A single arginine supplies the only positive charge in this site on the Endospore appendages core domain-containing protein from Paenibacillus, a surface of strands and loops otherwise lined largely with small polar and hydrophobic side chains. The binder was a nanobody, numbered sequentially along its chain. All structures and changes in binding described here were computed, and none was measured.

Target sequence: MPCLCNNRGSFNDDICGTFMITAGNSLTVYAIDTSAPAIPPLPISGSVSVKASGGGHVDVTIRNSVGASIDTFTVPTGSTFTRTYGDIGFVALLNNTSSASGEYGLSLHY

Starting nanobody: QVQLVESGGGSVQPGESLRLSCQASGRISDLLAVAWYRQAPGKQRELVARIFDNGKTYYGDSAWGRFTISRDNTRNTVYLQMTSLNVEDTAVYYCNGIGFSPYPGRYDRSYWGRGTQVTVSS

The two are predicted to dock like this:
Amino acid sequence: MPCLCNNRGSFNDDICGTFMITAGNSLTVYAIDTSAPAIPPLPISGSVSVKASGGGHVDVTIRNSVGASIDTFTVPTGSTFTRTYGDIGFVALLNNTSSASGEYGLSLHY
Amino acid sequence: QVQLVESGGGSVQPGESLRLSCQASGRISDLLAVAWYRQAPGKQRELVARIFDNGKTYYGDSAWGRFTISRDNTRNTVYLQMTSLNVEDTAVYYCNGIGFSPYPGRYDRSYWGRGTQVTVSS
């Protein structure tokens, strides 16, 4: 999954990268800023794509803008999964084995 | 910061059962996942079971069909119910909690308990 990782100043926010995650650790690939008290953020919709290229599988966990867990899915090694959500506030990648590597991409719409 | 404390370990005979508990000092529902790992002498640490914040579970090959992981958010505790234990299950069992960083692109902290010994011998 090639990704043009240009999320600074972009009209449409595409966030992408590679990962290598060891067991018992996670990688946060997206998080809204929750430090501003009093103003709830507007929902940000979009898609999350994860490709598991090497090692073990990758688990993906999605929370919405108010911190509620809305999805968790597993990407087997060799696969690419893409899912679309109406309110994305947080995306993390986790590994259940000794290591996993791959690529991720988010396409976000304000 | 979250601290994790395991309990429920002990010595049992083959075929018996044990229930391990992992109690968190912070809200366990704020972790992305909680897992049980084990390490026998001279072996690498291996995943036994994991439970995610939405309740989905995963089991390692050694635990399949014999162990059950569960979570009680009101008691801030994750349990591992182990049945049909055999001598190969002898190990130190560790509770692992996966936190998160608010800064994307960074690897997040994990929290480890000190472990509880499970010994299965006749």

In the starting model, the nanobody's CDR3 ran along target residues G24 to A31, while CDR1 and CDR2 met the arginine, R63, and its neighbours.

The first design, I98L in CDR3, was predicted to perform worse than the starting nanobody. The isoleucine had rested against target G24, S26 and L94, whereas leucine only grazed the first two. Branching close to the backbone probably suited this space better.

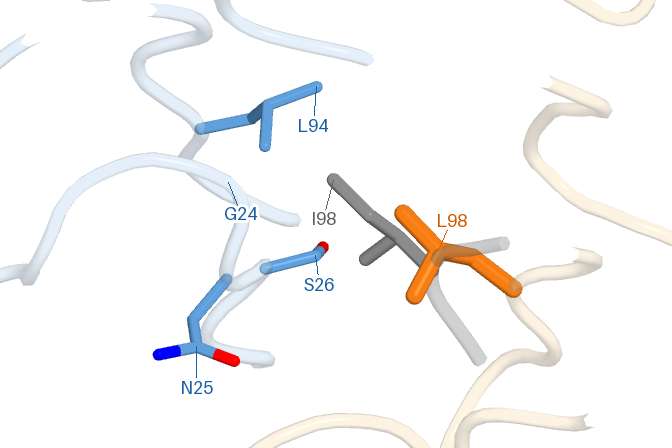
I98L beside target G24, S26 and L94, with the old side chain gray, the new one orange and target residues blue. Each close-up shows one of several predicted models, with close polar atoms joined by dashes; some don't hold up in repeat predictions, and the text doesn't count them.

The predicted effect of S29N in CDR1 with G105D in CDR3 was an improvement, and this became the current lead. Binder residue 29 went from brushing target R63 to forming a backbone hydrogen bond with it, while 105 kept its backbone pairing with target T28. The new bond may have helped, but neither mutation was tested alone.

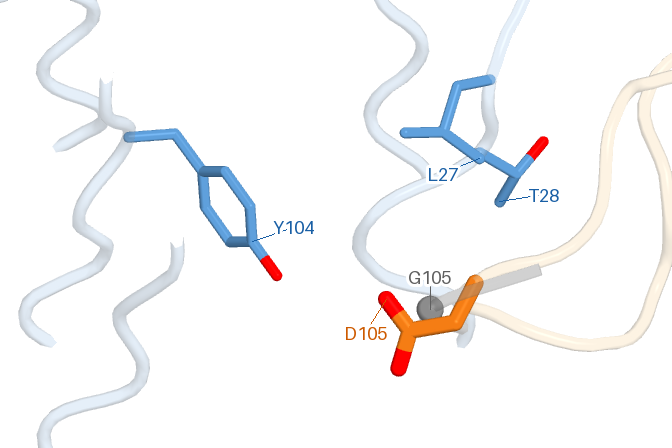
G105D near target L27 and T28.

According to the model, Y103F with Y107L, both in CDR3, sharply decreased binding and left no reliable pose. Binder Y103 had scarcely reached the target, but Y107 had hydrogen-bonded to the backbone of target M20 and T22 and lain against N25 and L27. Losing that tyrosine seemed the likelier cause.

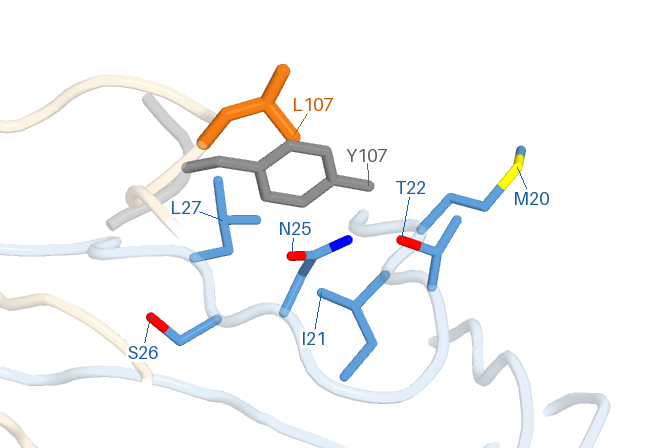
Y107L near target M20, T22, N25 and L27.

For R106E with D108S in CDR3, the model expected binding to rise, and the pair was carried forward. Both positions kept their backbone pairing, with target T28 and S26 respectively, although serine gave up the aspartate's additional hydrogen bonds. Binder L32 regained contact with target F90, and binder G99 bonded to target S26. Other contacts were lost, so the gain had no obvious single source.

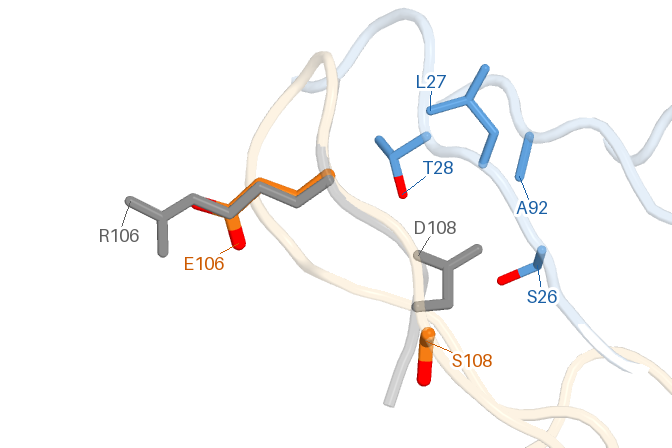
R106E and D108S along target S26, L27 and T28.

The variant combining F52I in CDR2 and S110T in CDR3 was predicted to perform far worse than the current lead. Isoleucine still contacted target D59 and T72, as phenylalanine had. Threonine, however, lost the serine's hydrogen bonds to the backbone of target G24, suggesting that its extra methyl fitted poorly against this loop.

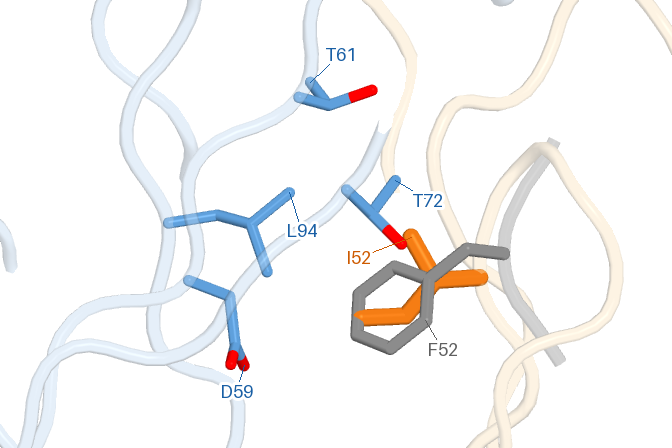
F52I facing target D59 and T72.

The computed effect of Y107D with S110F in CDR3 was a large reduction in binding, with no dependable pose. The tyrosine had covered target I21 and L27, a hydrophobic patch ill suited to a carboxylate, and the serine had sat tight against target G24, where a ring might not fit. Either change could have been responsible.

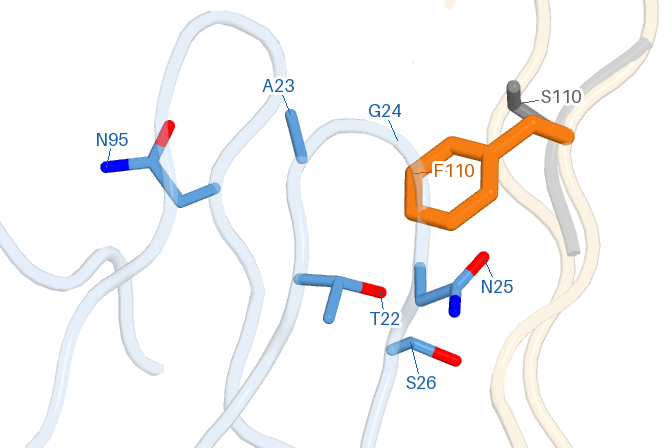
S110F, laid onto the earlier design's pose, near target A23, G24 and N25.

In the model, S108Q with R109A in CDR3 left binding essentially unaffected, and neither was kept. Binder residue 108 still paired with target S26 through its backbone, which glutamine can do as well as serine. Residue 109 only skimmed target G24 and N25 in either form.

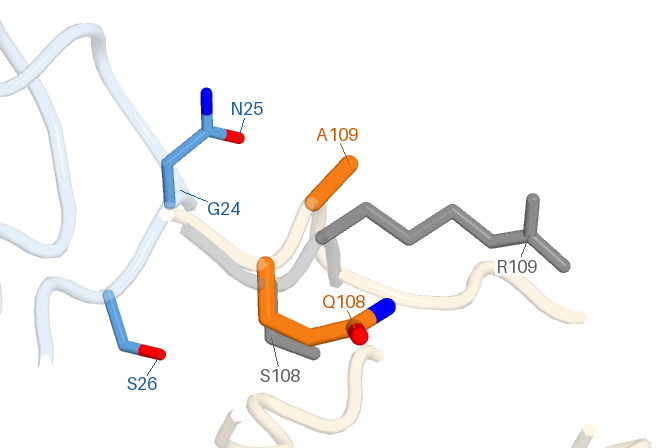
S108Q and R109A beside target G24, N25 and S26.

With L32S in CDR1 and F52W in CDR2, binding was expected to fall steeply. Serine traded the leucine's hydrophobic contact with target F90 for a hydrogen bond to R63, while tryptophan stayed on target D59 but moved from T72 to L94. Binder N29 and G99 also lost their backbone hydrogen bonds, so the two size changes may have unsettled the wider fit.

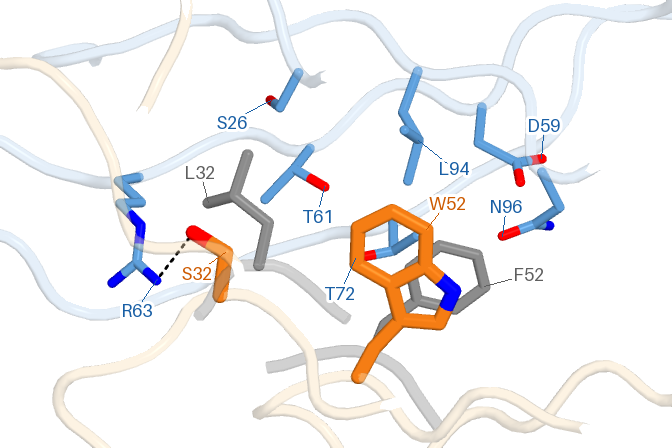
L32S and F52W among target D59, R63, T72 and L94.

The D53K and N54D variant, altered in CDR2, was predicted to fare far worse than the current lead and could not be placed with confidence. Binder D53 had formed a salt bridge with target R63 and a hydrogen bond with S69, while binder N54 had bonded to target S69 and T72. Lysine would face a like charge, and the new aspartate would lie near target D71, so repulsion was plausible at both positions.

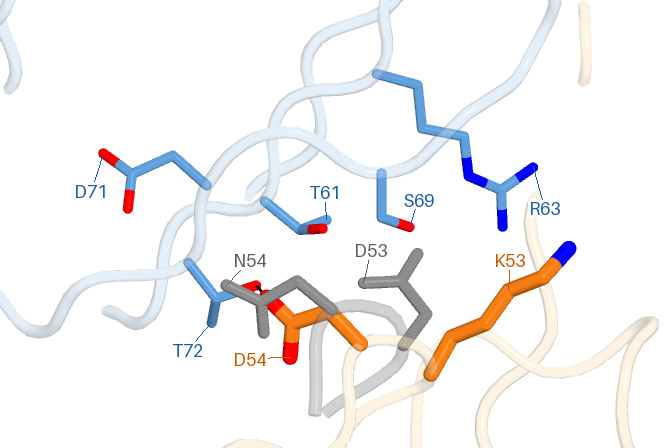
D53K and N54D near target R63, S69, D71 and T72.

The predicted effect of N29S in CDR1 with Y107V in CDR3 was a reduction in binding. Serine preserved the backbone bond to target R63. Valine reached only target N25, forfeiting the tyrosine's bond to M20 and its contacts with I21 and L27, which again pointed to binder position 107.

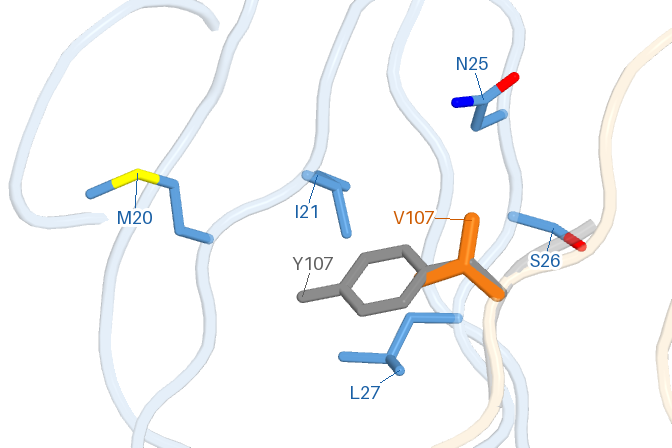
Y107V near target M20, I21, N25 and L27.

According to the model, R50T in CDR2 increased binding, and it joined the current lead. The arginine had formed a salt bridge with target D59 and a hydrogen bond with N96, whereas threonine hardly reached N96. Meanwhile, binder L31 recovered a backbone bond to target R63. Perhaps the long side chain had cost more in crowding or desolvation than its salt bridge repaid.

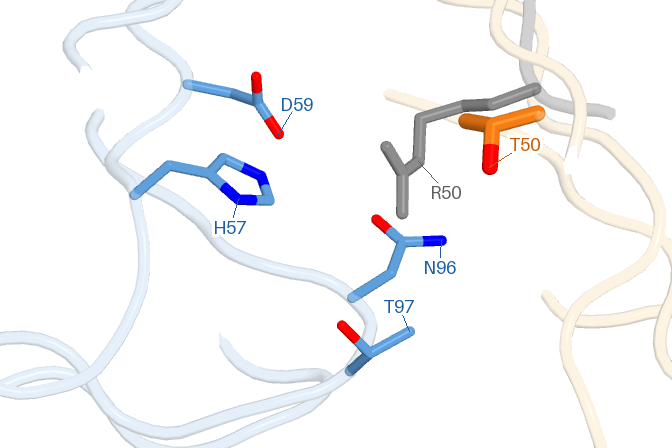
R50T near target D59 and N96.

For F100E with E106D in CDR3, the model expected binding to fall. Phenylalanine had lain against target R63 and F90; glutamate stayed on F90 and formed a salt bridge with R63. However, binder N29 and L31 both lost their backbone bonds to that arginine, so the new charge may have competed with them. Binder residue 106 kept its pairing with target T28.

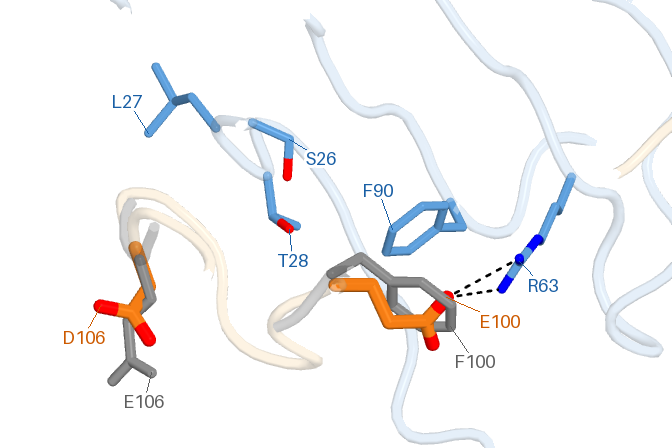
F100E and E106D with target T28, R63 and F90.

The N29D variant in CDR1 was predicted to perform on par with the current lead and was not adopted. Its bond to target R63 came from the backbone, as before, and the added charge formed no salt bridge.

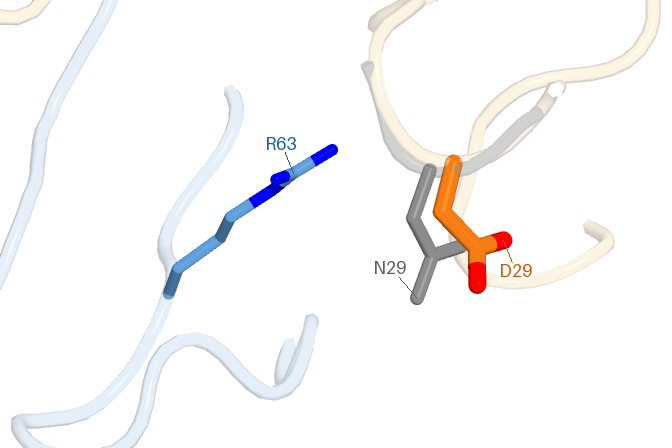
N29D beside target R63.

The computed effect of L32I with A35S in CDR1 was neutral, so the current lead stood. Binder residue 32 shifted from target F90 to T61 and L94, apparently an even exchange. Serine 35 hydrogen-bonded to target N96, which alanine had only grazed, without evident net benefit.

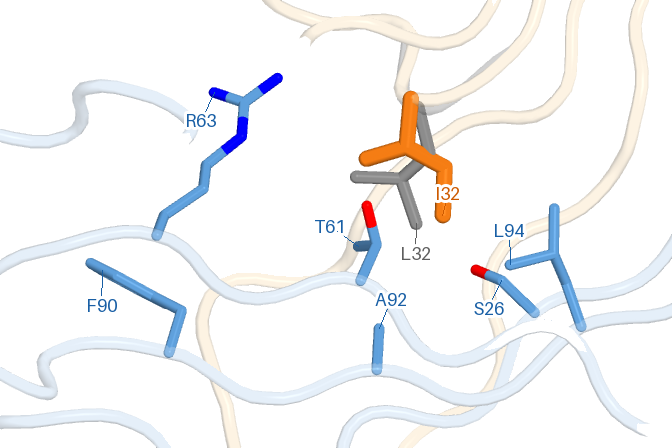
L32I among target T61, F90 and L94.

In the model, Y103K with R109Q in CDR3 left binding about the same, and neither was retained. Before and after, binder residue 103 merely brushed target T28, and 109 brushed target G24 and N25. This tolerance supported blaming Y107L for the earlier loss with Y103F.

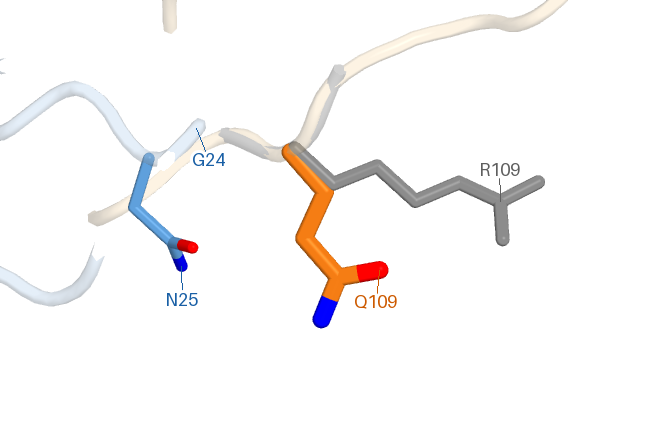
R109Q beside target G24 and N25.

For N54S in CDR2 with D105G in CDR3, binding was expected to rise, and both were carried forward. Serine kept the asparagine's bonds to target S69 and T72 and added contact with D71, while binder L32 also reached target L94. The restored glycine paired with target T28 just as aspartate had. The contacts hinted at the serine, though the pair was never separated.

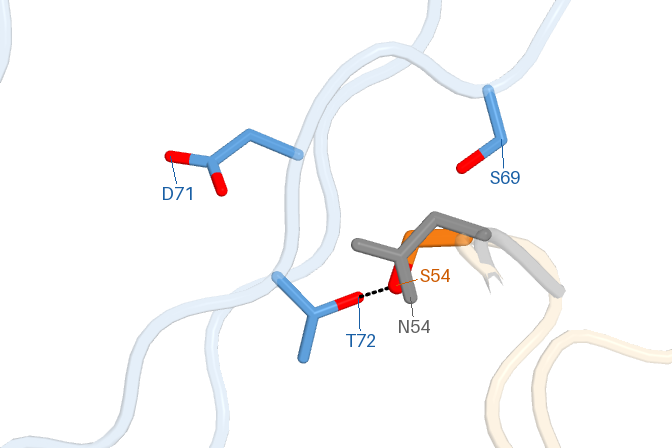
N54S near target S69, D71 and T72.

The variant with D53M in CDR2 and G99N in CDR3 was predicted to perform far worse than the current lead. Methionine lay against target R63 and S69 but could replace neither the salt bridge nor the hydrogen bond. Asparagine kept the glycine's backbone bond to target S26, while binder L32 lost both target F90 and L94. Loss of the aspartate was a likely cause, although added bulk at binder position 99 may have contributed.

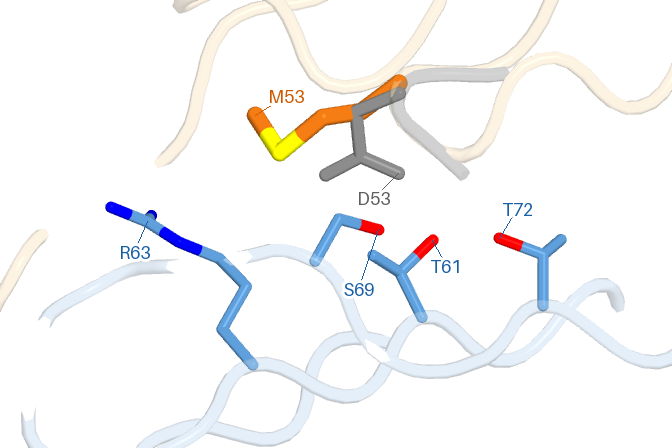
D53M near target R63 and S69.

The best design overall was the lead that emerged from N54S with D105G. It carried S29N, R50T, N54S, R106E and D108S, had a confidently modelled interface, and was predicted to bind far better than the starting nanobody.

Final nanobody: QVQLVESGGGSVQPGESLRLSCQASGRINDLLAVAWYRQAPGKQRELVATIFDSGKTYYGDSAWGRFTISRDNTRNTVYLQMTSLNVEDTAVYYCNGIGFSPYPGEYSRSYWGRGTQVTVSS

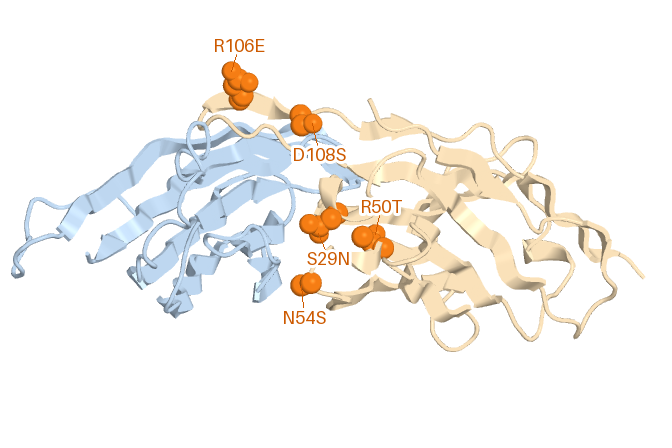
The final complex, with the target pale blue, the binder pale orange and side chains that differ from the start as orange spheres.

The predictions favored a binder that paired its CDR3 backbone with target G24, S26 and T28, with a small serine at 110 and a tyrosine at 107 reaching target M20, I21 and L27. They favored an aspartate at binder 53 for target R63, supported by backbone bonds from binder 29 and 31. Hydrophobic contact came from binder I98, F52, F100 and a leucine or isoleucine at 32, while short polar side chains suited 50 and 54. Binder positions 29, 103, 105, 108 and 109 appeared more permissive.

The changes to avoid, most of them seen only in pairs, were removing the acid at binder 53 or the tyrosine at 107, enlarging 110, resizing 52, making 32 small and polar, putting leucine at 98 and charging 100. A salt bridge alone was no guarantee: predicted binding rose when one was removed at binder 50 and fell in the design that added one at 100.